The target was an EfeO-type cupredoxin-like domain-containing protein from Bradyrhizobium.

Target sequence: MLVELVRKMIVAGGSLGMLLIATQVQAGGPNEICLTYANGQFDPKEPTVPADAPLTIRVKNMESKAIEFESETLKIEKVIAANSEAVLNVRAMKSGRYEFYNDFNEKARGFVNVQ

Starting antibody Fv, with heavy (HC) and light (LC) chains each numbered sequentially: VH: EVQLVESGGGLVQPGGSLRLSCAASRFTFSDHVMNWVRQAPGKGLEWVGEINTKANSGTTHYAESVKGRFTISRDDSKNSLYLQMNSLKTEDTAVYYCARAAQVTDGGVLFRVGLDPWGQGTTVTVSS VL: DIVMTQTPLSLSVTPGQPASISCKSSQSVLHSNGTNYLNWVLQKPGQSPQRLIYEASNRFSGVPDRFSGSGSGTDFTLKISRVEAEDVGVYYCMQGYSLITFGQGTKLEIK

All structures, and all effects on binding, were computed rather than measured.

In step 1, the HC H32W variant showed a large predicted loss in affinity. HC His32, in CDR-H1, had hydrogen-bonded to target Glu77. With tryptophan there, the complex could not be modelled reliably, so the cause remained uncertain and the starting design was retained.

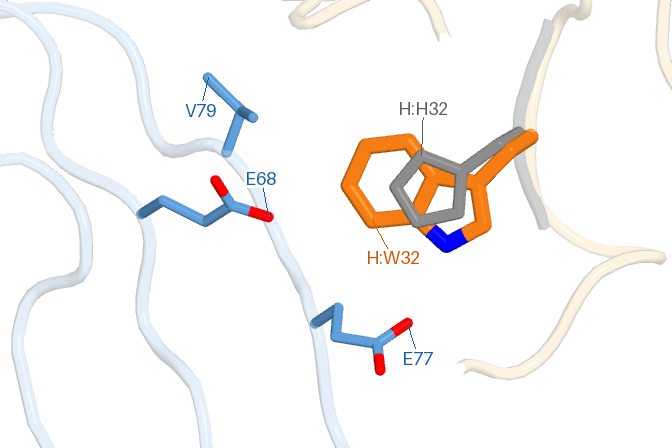
HC H32W is overlaid on the earlier pose near target Glu68, Glu77 and Val79, with the old side chain gray, the new one orange and target residues blue. In every panel, a dashed line is a polar contact in that particular model; the text follows the consensus of the predictions, so the two can differ.

In step 2, the HC A102K variant was predicted to form a tighter complex than the starting design. The alanine, in CDR-H3, had only grazed target Val79 and Phe104. Lysine packed against target Glu68 and Val79 and formed a salt bridge with Glu68. Its long aliphatic stem and charged tip probably suited this mix of nonpolar and acidic residues, outweighing contacts lost elsewhere. The mutation was carried forward.

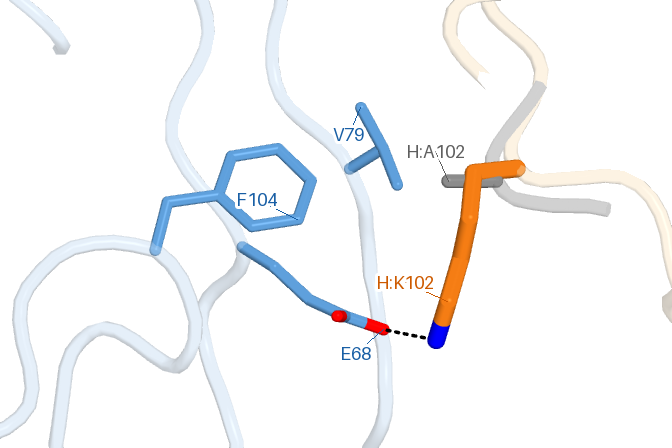
HC A102K is shown with target Glu68, Val79 and Phe104.

In step 3, HC K102Y with LC E55V was flagged for a possible large loss in affinity. Tyrosine could not replace the lysine's salt bridge to target Glu68, and valine lacked the polar group with which LC Glu55, in CDR-L2, had hydrogen-bonded to the target Ala66 backbone. Either could have mattered, but no dependable structure emerged. Both were dropped.

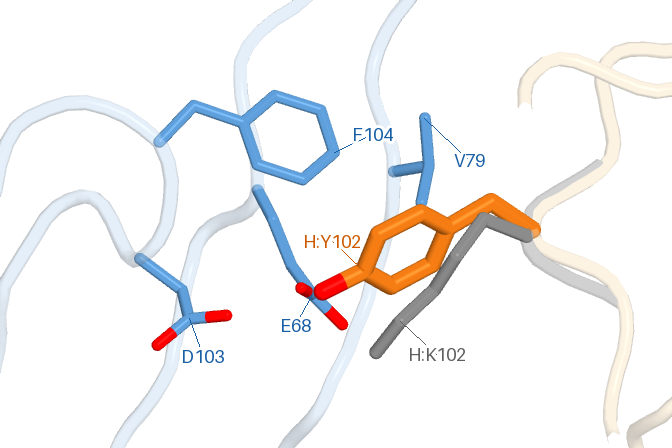
HC K102Y is overlaid on the earlier pose beside target Glu68, Val79, Asp103 and Phe104.

In step 4, introducing HC H32K and HC Q103T left the predicted affinity about the same. HC His32 by now only brushed target Glu77, whereas lysine packed against it and formed a salt bridge. At HC position 103, in CDR-H3, both side chains scarcely reached target Val79. The added charge pair brought no evident net benefit in this combination, and neither mutation was kept.

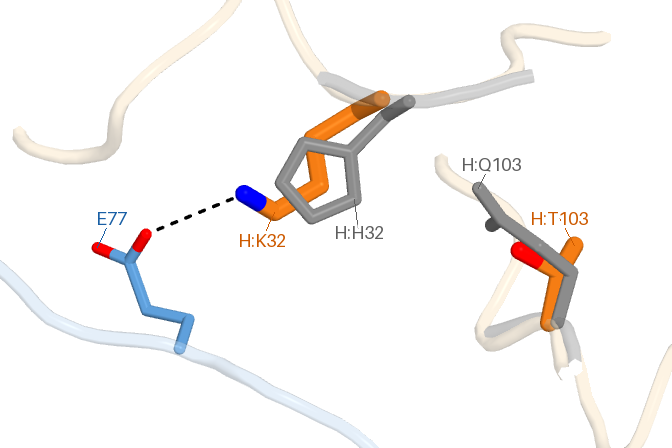
HC H32K and HC Q103T are shown with target Glu77.

In step 5, the binder with HC V113Y and LC N58D was expected to bind less strongly than the best design so far. HC Val113, in CDR-H3, had rested against target Phe104, while tyrosine lay against target Ala66 and Val79. In CDR-L2, LC Asp58 turned a packing contact with target Lys65 into a salt bridge. Elsewhere, HC Val104 left target Ala81 and LC Tyr54 lost its hydrogen bond to target Ala66. These disruptions may have outweighed the new polar contacts, and the pair was discarded.

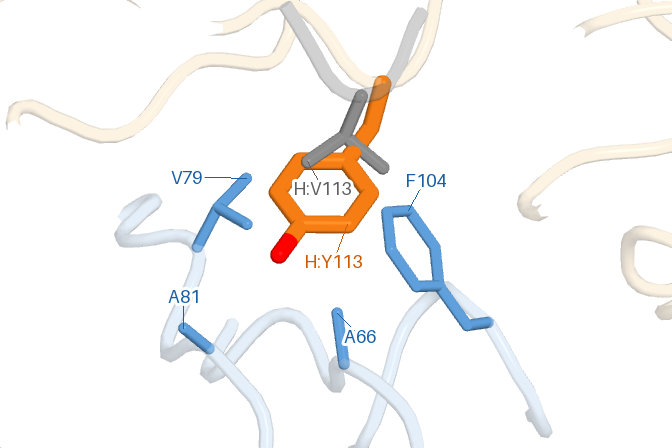
HC V113Y is shown with target Ala66, Val79, Ala81 and Phe104.

In step 6, HC K102A with HC V113F was judged a major setback for predicted binding. Alanine removed the charge that had paired with target Glu68, and phenylalanine added bulk where valine had met target Phe104. The variant had no reliable binding pose, the two effects could not be separated, and neither mutation was retained.

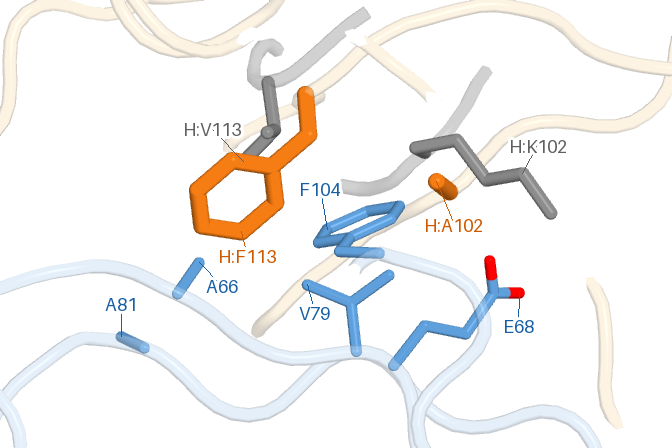
HC V113F and HC K102A are shown with target Ala66, Glu68, Val79, Ala81 and Phe104.

In step 7, the variant with HC H32W and HC D106I showed a computed gain in affinity, and both mutations were kept. Tryptophan packed against target Glu77 and Val79, where histidine had made little contact. HC Ile106, in CDR-H3, lightly touched target Ala81, whereas the aspartate had had no steady partner. HC Lys102 also gained a salt bridge to target Asp103. Tryptophan had fared badly in step 1, so its effect probably depended on context, perhaps on HC Lys102 or on the removal of a negative charge near an acidic surface.

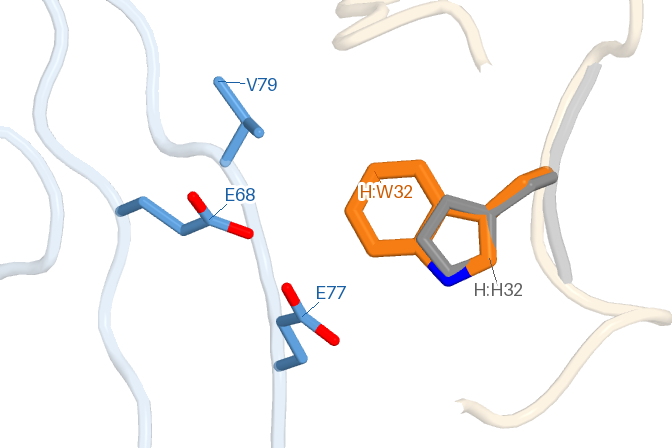
HC H32W is shown near target Glu68, Glu77 and Val79, with the previous binder overlaid on the new pose.

In step 8, the complex carrying HC R100S and LC R59Y was predicted to be less tight than that of the best design so far. HC Arg100, in CDR-H3, had formed a salt bridge with target Glu77, but serine made no lasting contact. LC position 59 only skimmed target Phe104 with either side chain, so the heavy-chain mutation seemed the likelier cause. Both were set aside.

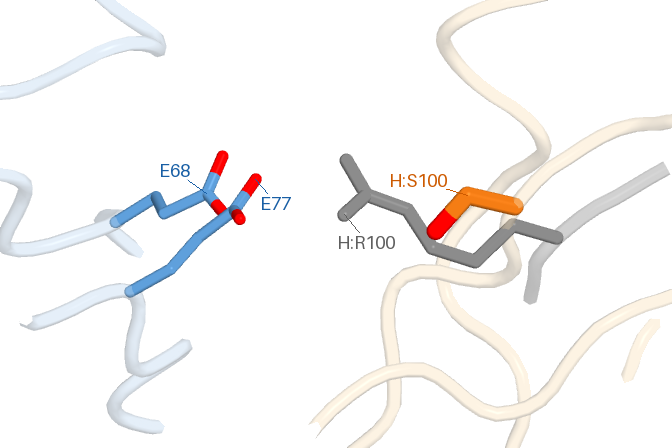
HC R100S is shown with target Glu68 and Glu77.

In step 9, HC K102V with HC V104I pointed to a steep fall in predicted affinity. A short, neutral valine could not reproduce the lysine's salt bridges to target Glu68 and Asp103. Isoleucine was a milder change for HC Val104, which had packed against target Val79 and Ala81. Loss of the lysine was the more plausible explanation, though no trustworthy structure was available to support it. The pair was rejected.

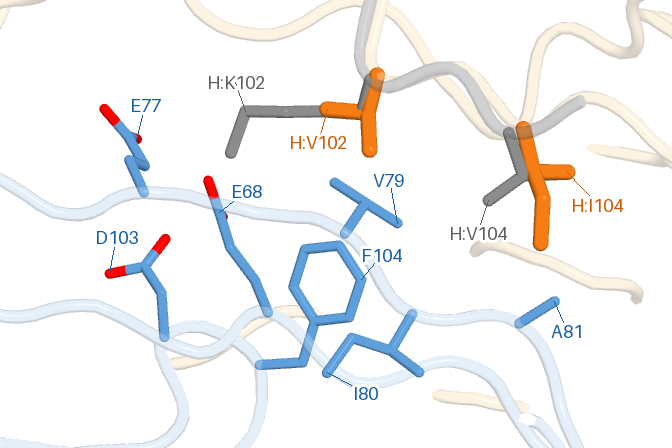
HC K102V and HC V104I are overlaid on the earlier pose near target Glu68, Val79, Ala81, Asp103 and Phe104.

In step 10, introducing LC Y54Q and LC S61R lowered the predicted affinity. At framework position 54, glutamine preserved the tyrosine's packing against target Phe104 but not its hydrogen bond to the target Ala66 backbone. In CDR-L2, LC Arg61 traded serine's hydrogen bond to the target Glu106 backbone for salt bridges with target Asp103 and Glu106. Meanwhile, HC Lys102 and LC Arg51 lost their own bridges to that aspartate, suggesting competition for the same partner. Neither mutation was kept.

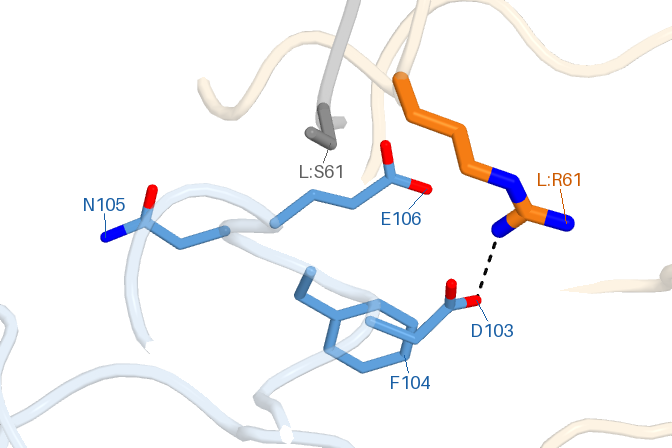
LC S61R is shown with target Asp103, Phe104, Asn105 and Glu106.

In step 11, the binder with HC V113A was expected to bind far more weakly than the best design so far. Valine had packed against target Ala66 and Phe104. The variant could not be placed on the target with confidence, but alanine was plausibly too small to fill that nonpolar space. Valine stayed.

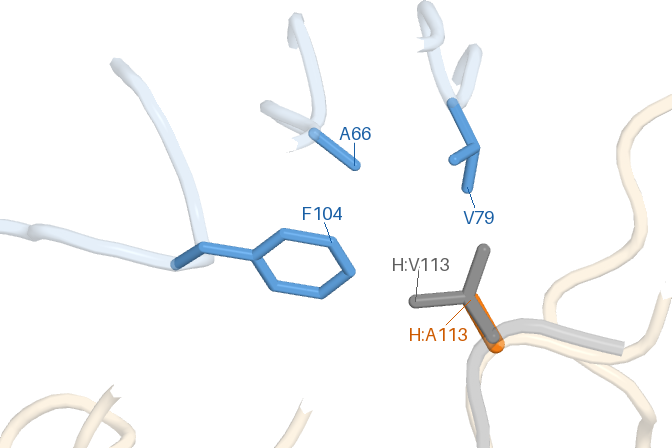
HC V113A is shown with target Ala66, Val79 and Phe104.

In step 12, HC K102A alone counted as a heavy loss for modelled binding. The lysine's packing and its salt bridges to target Glu68 and Asp103 gave way to faint contact with target Val79 and Phe104. HC Arg100 picked up a bridge to target Glu68, apparently without compensating. This isolated the importance of the lysine, which steps 3, 6 and 9 had only suggested, and it was retained.

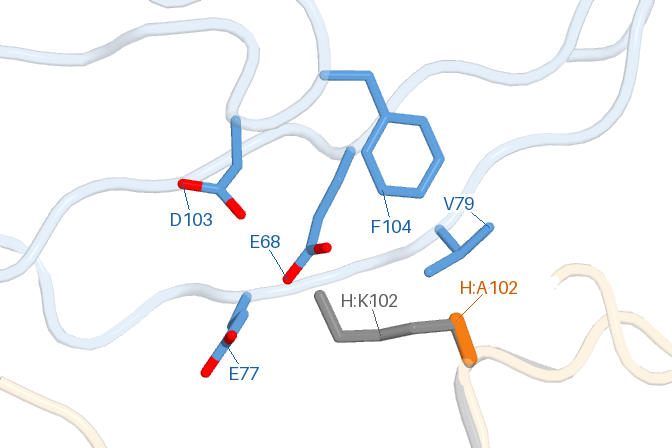
HC K102A is shown with target Glu68, Glu77, Val79, Asp103 and Phe104.

In step 13, the LC S61L variant showed a large computed loss in affinity and was dropped. Leucine still packed against target Glu106 but lacked serine's hydrogen bond to that residue's backbone. Together with step 10, this suggested that the site suited a small hydroxyl side chain able to approach the target's main chain closely.

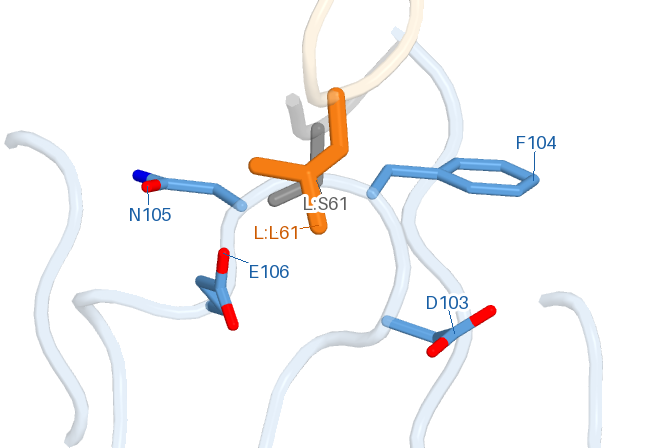
LC S61L is shown with target Asp103, Phe104, Asn105 and Glu106.

In step 14, the HC Q103I variant was predicted to form a much weaker complex than the best design so far. Both side chains only grazed target Val79, so direct contacts did not explain the result. However, HC Trp32 lost its contact with target Val79, HC Lys102 with target Asp103, and HC Val113 with target Ala66, hinting at a shift in CDR-H3. Glutamine was kept.

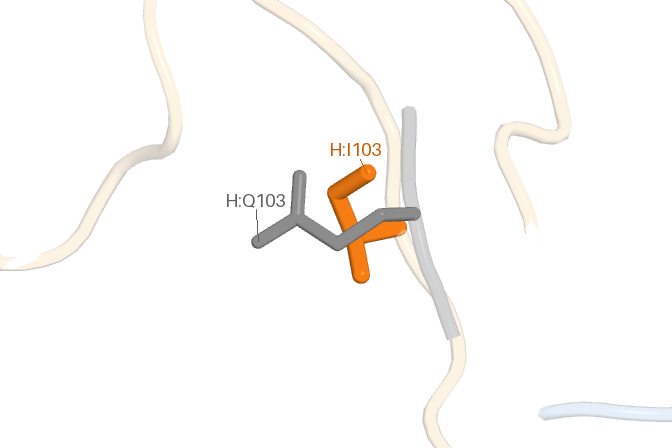
HC Q103I is shown with no target residue near enough to draw.

In step 15, HC F27H with HC G107K was flagged for a possible gain in affinity, and both were carried forward. HC Phe27, in CDR-H1, had only brushed target Glu77, and histidine made no steady contact. Neither did glycine or lysine at HC position 107, in CDR-H3. However, HC Arg26 now formed salt bridges with target Glu70, Glu72 and Glu77. The benefit was probably indirect, through a repositioned CDR-H1 or added positive charge, and could not be assigned to either mutation alone.

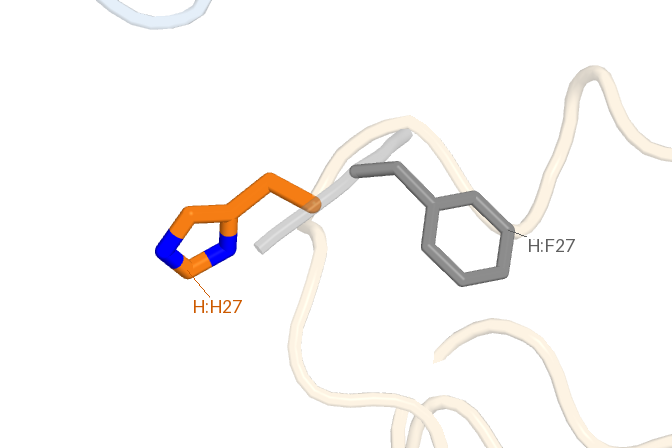
HC F27H is shown with the previous binder overlaid on the new pose and no target residue near enough to draw.

In step 16, introducing HC R26L and LC S61R sharply lowered the predicted affinity. Leucine gave up the salt bridges to target Glu70, Glu72 and Glu77. LC Arg61 paired with target Asp103 but lost serine's hydrogen bonds to the backbone of target Phe104 and Glu106. Both mutations plausibly did harm, and neither was kept.

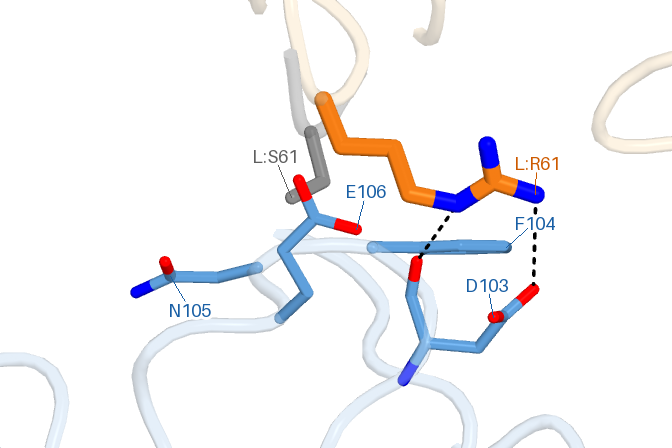
LC S61R is shown beside target Asp103, Phe104, Asn105 and Glu106.

The best design overall came from step 15 and was predicted to bind far better than the start. It carried HC F27H, H32W, A102K, D106I and G107K, with the light chain unchanged.

Final sequence: VH: EVQLVESGGGLVQPGGSLRLSCAASRHTFSDWVMNWVRQAPGKGLEWVGEINTKANSGTTHYAESVKGRFTISRDDSKNSLYLQMNSLKTEDTAVYYCARAKQVTIKGVLFRVGLDPWGQGTTVTVSS VL: DIVMTQTPLSLSVTPGQPASISCKSSQSVLHSNGTNYLNWVLQKPGQSPQRLIYEASNRFSGVPDRFSGSGSGTDFTLKISRVEAEDVGVYYCMQGYSLITFGQGTKLEIK

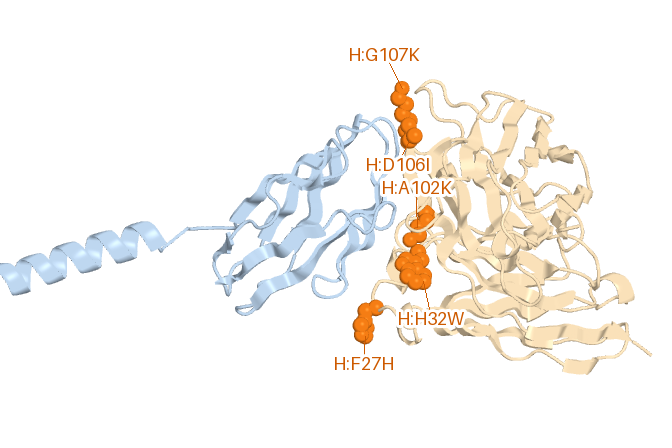
The whole final complex is shown with the target pale blue, the binder pale orange and the side chains that differ from the start as orange spheres.

The predictions favored long, positively charged side chains facing the target's acidic residues. The clearest case was HC Lys102, which reached target Glu68 and Asp103 while packing against target Val79 and Phe104. HC Arg26 and HC Arg100 engaged the target's cluster of glutamates, although each was tested only alongside another mutation. Nonpolar contacts complemented these charges: the compact HC Val113 and the aromatic LC Tyr54 and LC Phe60 met target Phe104, and HC Val104 met target Val79 and Ala81. The small, polar LC Ser61 held the target backbone, while HC Trp32 suited target Glu77 only in the later sequence context.

The predictions argued against removing those positive charges, shrinking HC Val113, enlarging LC Ser61 or placing isoleucine at HC position 103. Aromatic residues at HC position 113, tried only in pairs, also fared poorly. A new salt bridge was not enough by itself to raise predicted affinity, particularly when it took a partner from another binder residue.